# Editing a nanobody against a Dietzia oxidoreductase

The target is an LLM class flavin-dependent oxidoreductase from an unclassified Dietzia. Its site combines a helical face, neighbouring strands and a few loop residues.

Target sequence: TEAPTARIDKPQVMAGINVIVADTDEEAQREFTTLQQMFLDLRAGRRRKIQPPVDPAQFAGSSPGMLEISAVGSPETVKAQLDEFVERTGADELITVTYAFDPAVRNRSIELLAELWF

Starting nanobody: QVQLQESGGGLVQAGGSLRLSCAASGNIDDIIIMGWYRQAPGKERELVASITIRGKTNYADSVKGRFTISRDNAKNTVYLQMNSLKPEDTAVYYCAALDARSPPFRIGRRGFFNYWGQGTQVTVSS

Predicted starting complex, target first:
Amino acid sequence: TEAPTARIDKPQVMAGINVIVADTDEEAQREFTTLQQMFLDLRAGRRRKIQPPVDPAQFAGSSPGMLEISAVGSPETVKAQLDEFVERTGADELITVTYAFDPAVRNRSIELLAELWF
Amino acid sequence: QVQLQESGGGLVQAGGSLRLSCAASGNIDDIIIMGWYRQAPGKERELVASITIRGKTNYADSVKGRFTISRDNAKNTVYLQMNSLKPEDTAVYYCAALDARSPPFRIGRRGFFNYWGQGTQVTVSS
């Protein structure tokens, strides 16, 4: 049975995830290549400014490794990925980061993410 | 920095109407969502309505059909038109905004919003 004095809310669980939402899965994967390039540069010891998107085919067959905690796709795709992530982690709050070359793409991604959550 | 200034609260009889306003000022170019929350005594703060810069709206079930959120982009102001008010709508109403330049973005019970107004009291009498 519960302790008589234990009426304290459960500690809040926070989990972090990279997020890119676009109108289509294809568009989102293209925008995600900016982050993929950054991780490749870090692994190689290269220091470059943020890079524009490239053809996602360049990363076909790449190990997900450092990027496995990412939700990337259309709103429908990202909703499913976030629901699975929340279920797996038990998170009460998500800490999201959106890394995009074009600020307009960043802003659109955050807007779409907000629409998913409501 | 973003500042939010609410106005329009007050005392009204049940069945009446009020219109809340929230003017955003400061560094506002990347505000992408604004909304209204409310908090009644002894209750948790809850989302009432939100609106994106593209005009997409969302409403709590308890206010659908009675409240309308709208945005005047030229004035950087959002409005909450509250019709058919009930005593259970009595609460402090808070304006909130999400500024895209302030990462990381927390998503949870308190929602996305990273700026808040001071609140305005709405009291609905029988």
């Amino acid at each position: 049975t519960e302790a008589p004095t234990a009426r304290i809310d459960k500690p809040q669980v926070m989990a972090g995830i990279n997020v890119i939402v676009a109108d289509t899965d294809e568009e989102a994967q293209r925008e995600f290549t900016t982050l993929q390039q950054m991780f490749l540069d870090l692994r190689a010891g290269r220091r470059r400014k943020i890079q524009p998107p490239v053809d996602p085919a360049q990363f076909a067959g790449s190990s997900p490794g450092m990027l496995e905690i990412s939700a990337v796709g259309s709103p429908e795709t990202v909703k499913a990925q976030l629901d699975e992530f929340v279920e797996r982690t038990g998170a009460d709050e998500l800490i999201t980061v959106t890394y995009a070359f074009d600020p307009a793409v960043r802003n659109r991604s955050i807007e779409l993410l907000a629409e998913l959550w409501f | 920095q973003v500042q939010l200034q609410e106005s329009g609260g007050g005392l009204v009889q049940a069945g009446g109407s009020l219109r809340l306003s929230c003017a955003a000022s400061g560094n506002i170019d990347d505000i992408i969502i604004m909304g209204w929350y409310r908090q009644a005594p002894g209750k948790e703060r809850e989302l009432v309505a939100s609106i994106t810069i593209r005009g997409k709206t969302n409403y709590a079930d308890s206010v659908k059909g009675r409240f309308t959120i709208s945005r005047d982009n030229a004035k950087n102001t959002v409005y909450l038109q509250m019709n058919s008010l009930k005593p259970e709508d009595t609460a402090v109403y808070y304006c909130a905004a999400l500024d895209a330049r302030s990462p990381p973005f927390r998503i949870g019970r308190r929602g996305f919003f990273n700026y808040w107004g001071q609140g305005t009291q709405v009291t609905v009498s029988s």

Numbering runs sequentially along each chain, without an antibody scheme. Initially, CDR1 and CDR2 meet the target helix between R106 and E115, while CDR3 pairs with the backbone of target L94 and T96. All structures and binding outcomes here are computational estimates, and none has been measured. Each step edits the working design, the best so far, and is compared with it.

## 1. G108N and F112N

In CDR3, G108 only grazes the target, while F112 rests on target L113 and A114. Changing both to asparagine reduces predicted binding, so neither edit stays.

The pose shifts. N108 reaches target E93 and W117, but N112 leaves the helix. Lost hydrophobic contact is a likely cause, though the edits are not separated.

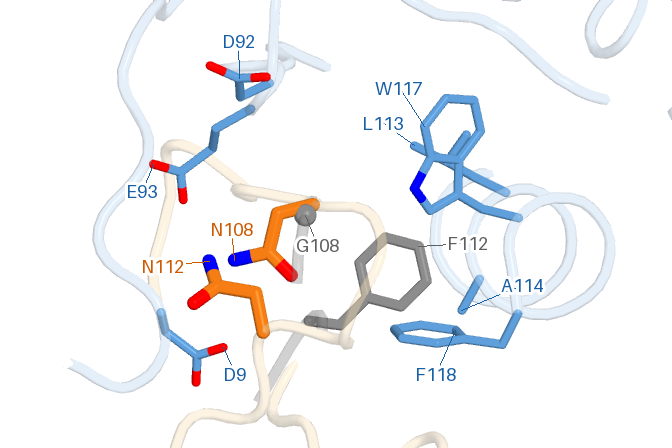
G108N and F112N near target E93, L113, A114 and W117, with old side chains gray, new ones orange and target residues blue. The close-ups each come from a single predicted structure, whose polar contacts are dashed; some don't hold up in repeat predictions, and the text doesn't count them.

## 2. R54Y

R54 in CDR2 forms a salt bridge with target E111, beside the like-charged target R108. Tyrosine is inferior by the score, and arginine remains.

Y54 still touches target E111, but losing the charge pair probably outweighs any relief from repulsion.

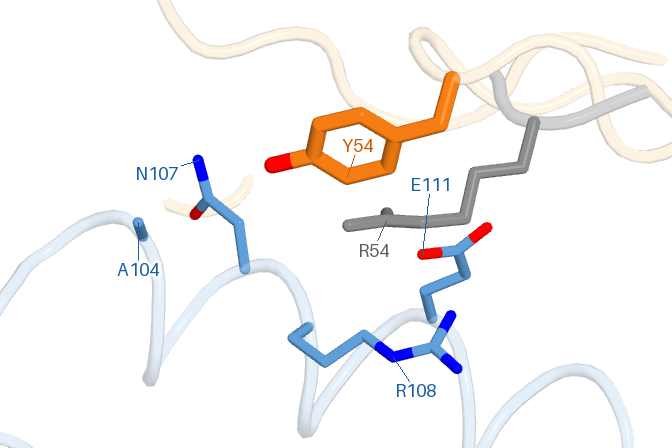
R54Y beside target R108 and E111.

## 3. F112M

This edit replaces the ring lying against target L113 and A114 with methionine. Predicted binding is improved, and F112M enters the working design.

M112 keeps both contacts, while binder S50 gains target F118 and binder I107 gains target L94. A flexible hydrophobic chain may let the surrounding interface settle more closely.

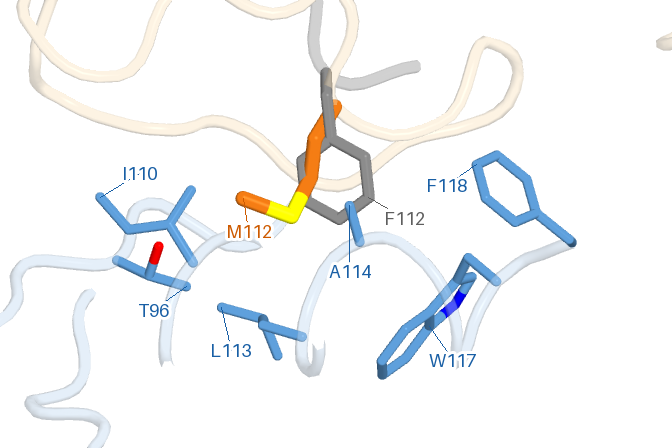
F112M against target L113 and A114.

## 4. F105N and R106M

In CDR3, F105 hydrogen-bonds to target T96 and covers target I110; binder R106 forms a salt bridge with target E93. With both replaced, predicted binding is greatly reduced, and the pair is dropped.

N105 keeps the backbone pairing but loses target I110 and another bond to T96. M106 touches target M14 and E93 without a charge pair. Either loss could contribute.

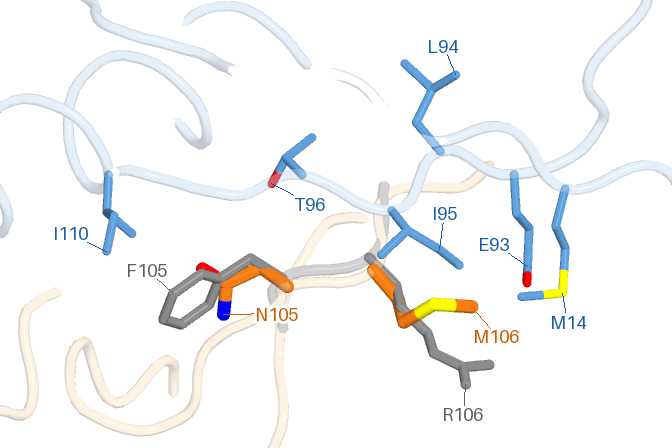
F105N and R106M among target M14, E93, T96 and I110.

## 5. R54W

Tryptophan replaces the arginine paired with target E111. The result is inferior by the score and is set aside.

W54 lies against target E111, which loses both its salt bridge and its hydrogen bond from binder T52. Again, a ring seems a poor partner for this carboxylate.

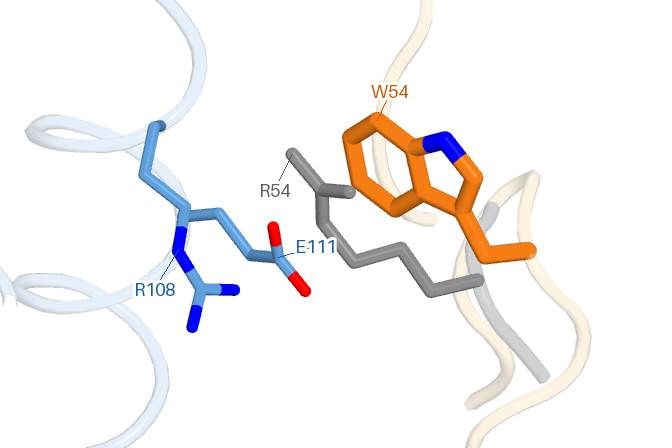
R54W beside target R108 and E111.

## 6. I107M

I107 in CDR3 pairs with the backbone of target L94 and nestles among target L94, T96, L113 and W117. Methionine leaves predicted binding essentially unchanged, so isoleucine stays.

M107 keeps the backbone bond and all the packing except that with target L94, suggesting that this pocket accepts several hydrophobic shapes.

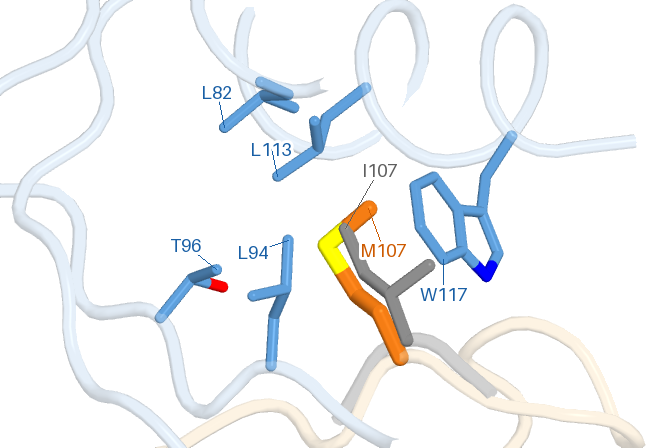
I107M among target L94, T96, L113 and W117.

## 7. T52S and P104E

T52 in CDR2 hydrogen-bonds to target E111, and P104 in CDR3 leans on target I95. The edited pair is superior by the score and is carried forward.

Both interactions survive, and the backbones of binder A100 and S102 now bond to target R106. Removing proline may let CDR3 adjust, but neither edit can be credited alone.

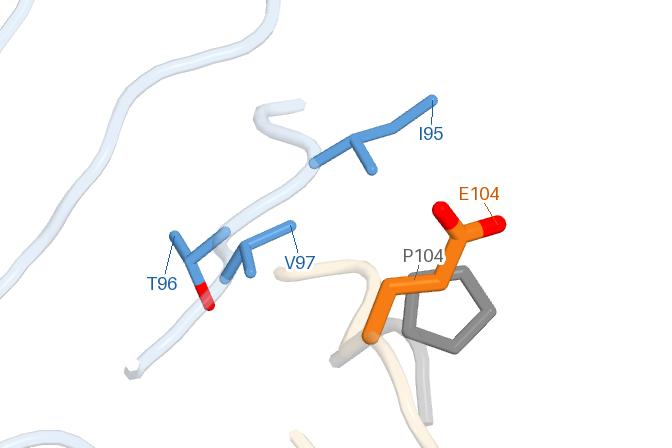
P104E near target I95, T96 and V97.

## 8. R54Y and F105Y

Tyrosines replace R54, the partner of target E111, and F105, which contacts target T96 and I110. Predicted binding is reduced, and the working design stands.

Y105 retains target I110 and the backbone pairing but loses another bond to target T96. Y54 gives up the salt bridge, which, given step 2, may be explanation enough.

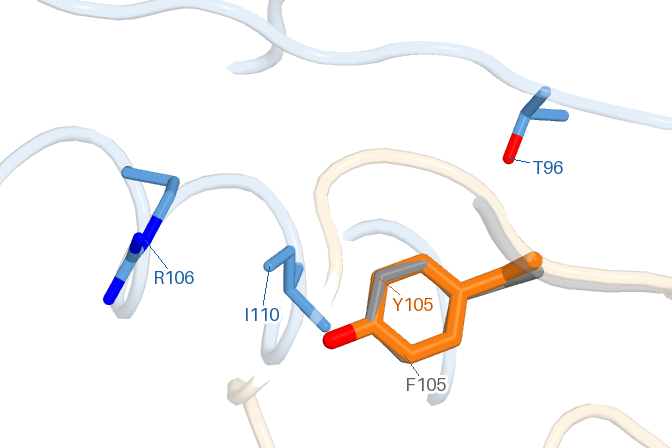
F105Y near target T96, R106 and I110.

## 9. R101S and I107L

R101 in CDR3 just brushes target R106, while I107 sits against target T96, L113 and W117. Together the edits improve predicted binding, and both are kept.

S101 has no stable contact, L107 preserves the pocket contacts, and the backbone of binder G108 bonds to target W117. Leucine may fit better, or removing a positive charge near target R106 may help.

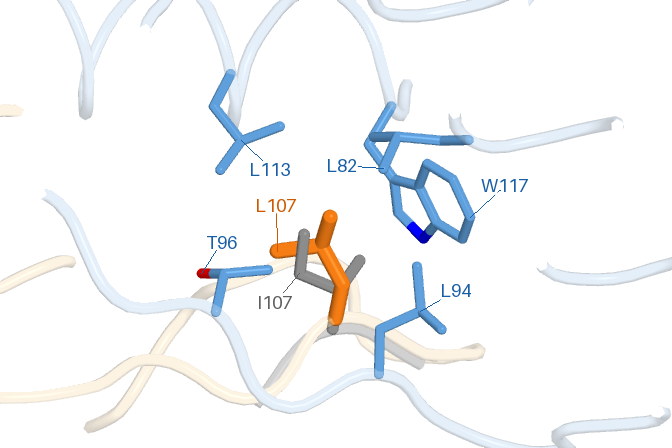
I107L among target L94, T96, L113 and W117.

## 10. S102L

S102 in CDR3 makes a backbone hydrogen bond to target R106. Leucine is about level by the score and is not adopted.

L102 makes the same bond, so the side chain probably matters little here.

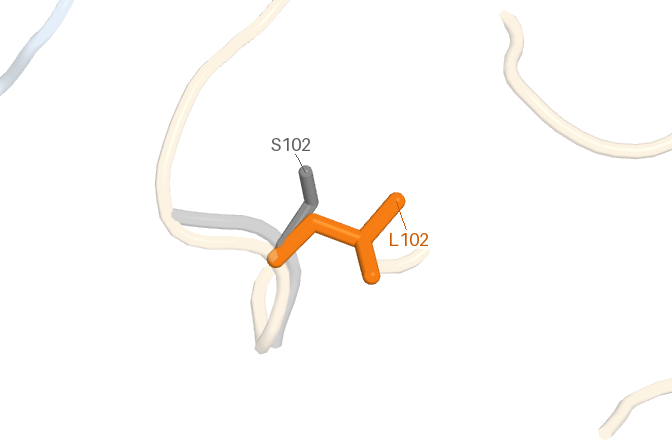
S102L, with no target residue close enough to draw.

## 11. R106N and L107G

Binder R106 touches target M14 and pairs with target E93, while L107 fills the pocket by target L113 and W117. The double edit is far inferior by the score and is discarded.

N106 scarcely reaches the target, and G107 keeps only its backbone bond. Backbone pairing apparently cannot make up for losing both the salt bridge and the pocket packing.

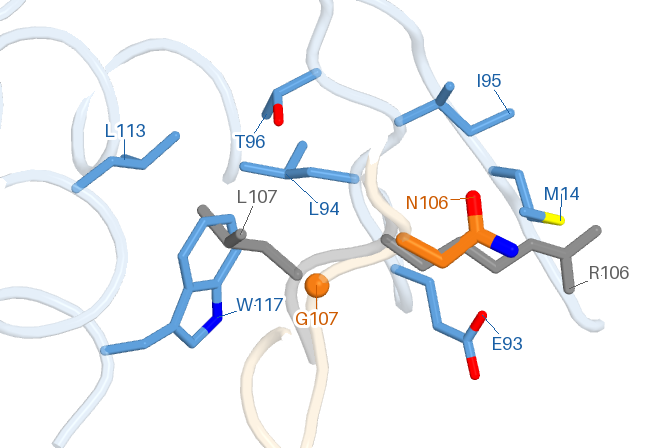
R106N and L107G near target M14, E93, L113 and W117.

## 12. F105H and G108T

F105 contacts target T96 and I110, and G108 offers just a backbone bond to target W117. Predicted binding is improved, and both edits join the working design.

Those contacts persist, and T108 adds packing against target E93. Binder D30 also engages target R106 and N107, although binder L47 and S50 release target F118. Histidine seems to preserve the ring's role while threonine adds surface, but their shares are unknown.

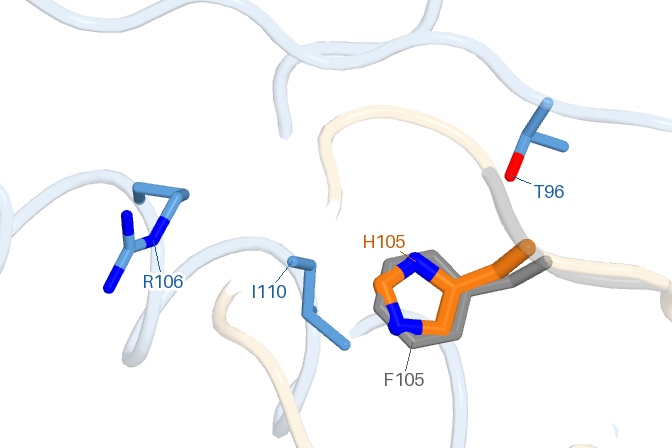
F105H near target T96, R106 and I110.

## 13. I28T and I32V

In CDR1, I28 has no lasting target contact, whereas I32 touches target N107, I110 and E111. Predicted binding is about unchanged, so both isoleucines remain.

T28 likewise makes no stable contact, and the shorter V32 loses target I110. Gains elsewhere, including a bond from binder S52 to target E111, may compensate.

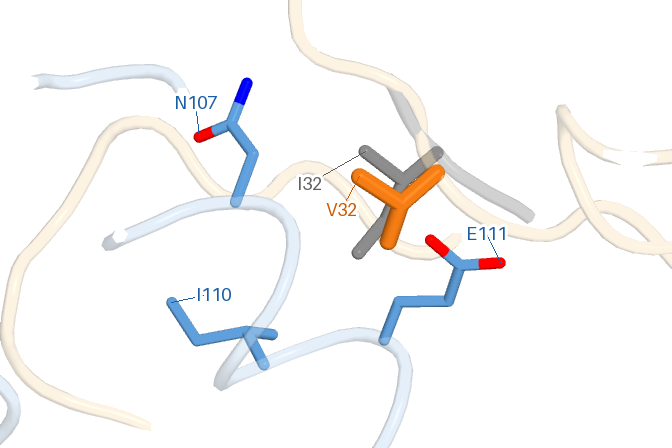
I32V against target N107, I110 and E111.

## 14. T108I and R109I

T108 contacts target E93 and W117, while its neighbour R109 has no steady partner. Two isoleucines prove inferior by the score and are not kept.

Both pack against target E93 and bond to it through their backbones, and I108 also touches target L94 and W117. These added contacts do not explain the decline.

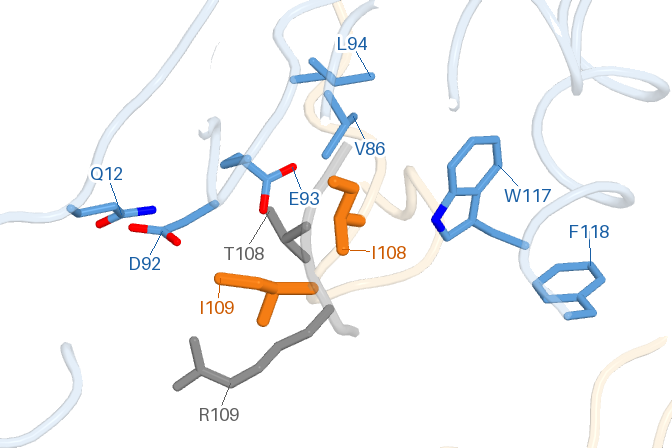
T108I and R109I near target E93, L94 and W117.

## 15. D30N

D30 in CDR1 forms a salt bridge with target R106 and a hydrogen bond with target N107. The neutral amide is comparable by the score, and aspartate stays.

N30 hydrogen-bonds to both residues, suggesting that polar contact suffices here without a charge.

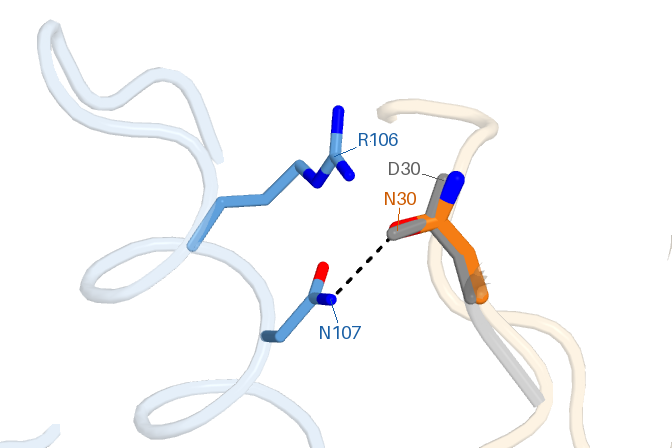
D30N beside target R106 and N107.

## 16. R54S and R109V

R54 pairs with target E111, and binder R109 makes no stable contact. Replacing both leaves predicted binding roughly unchanged, and neither edit is adopted.

V109 also lacks a partner, while S54 hydrogen-bonds to target E111. Unlike the aromatic replacements, serine keeps a polar link, which may be why it is tolerated.

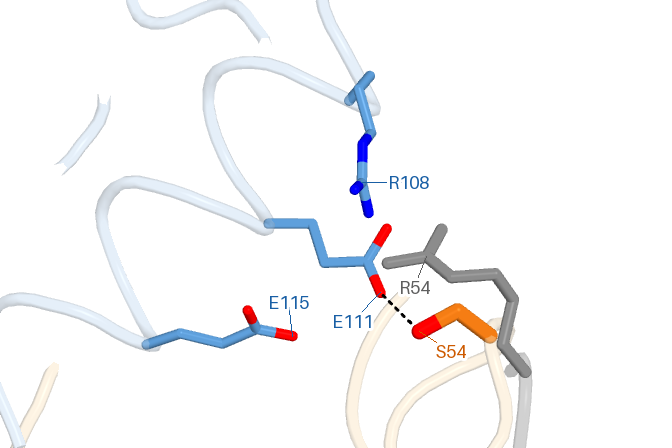
R54S near target R108, E111 and E115.

## 17. I32M and S101D

I32 lies against target N107, I110 and E111, and the S101 backbone now bonds to target R106. These edits reduce predicted binding and are dropped.

M32 loses target I110, D101 hardly meets target R106, and binder D30 loses both its polar links. Since V32 also lost target I110 without a clear cost, disruption around target R106 seems the likelier cause, though neither edit is isolated.

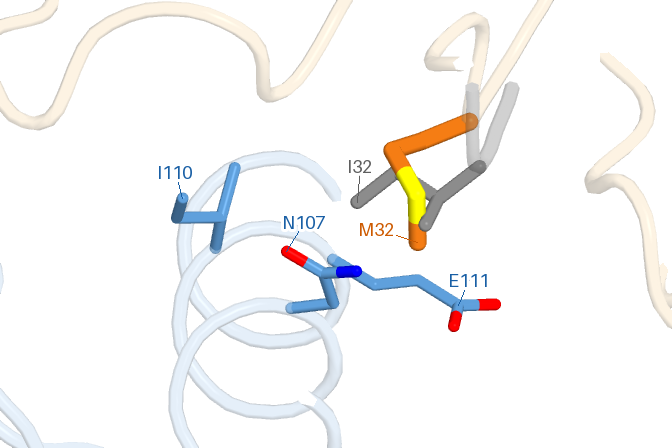
I32M against target N107, I110 and E111.

## The resulting design

The best design comes from step 12 and carries T52S, R101S, P104E, F105H, I107L, G108T and F112M. Its predicted binding is greatly improved over the start, and its interface is modelled with confidence.

Final nanobody: QVQLQESGGGLVQAGGSLRLSCAASGNIDDIIIMGWYRQAPGKERELVASISIRGKTNYADSVKGRFTISRDNAKNTVYLQMNSLKPEDTAVYYCAALDASSPEHRLTRRGMFNYWGQGTQVTVSS

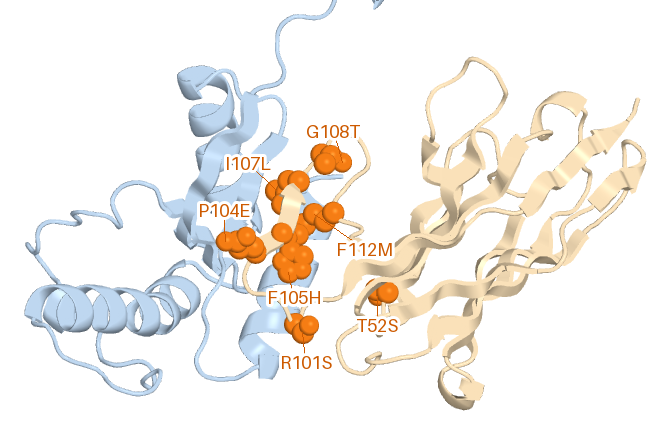
The final complex, with the target pale blue, the binder pale orange and side chains that differ from the start as orange spheres.

## What this target wants

The predictions favor a CDR3 whose backbone at 103, 105 and 107 pairs with target T98, T96 and L94. The preferred side chains are histidine or phenylalanine at 105 over target I110, arginine at 106 for target E93, and a sizeable hydrophobic chain at 107 against target L113 and W117. Methionine at 112 suits target L113 and A114, and threonine fits at 108.

Along the helix, they favor polar partners at binder 30 for target R106 and N107, and at binder 54 for target E111. Binder I32 supplies packing, and binder K56, never varied, pairs with target E115.

They disfavor aromatic residues at binder 54, paired isoleucines at 108 and 109, and above all removing the salt bridge to target E93 together with the packing from binder 105 or 107.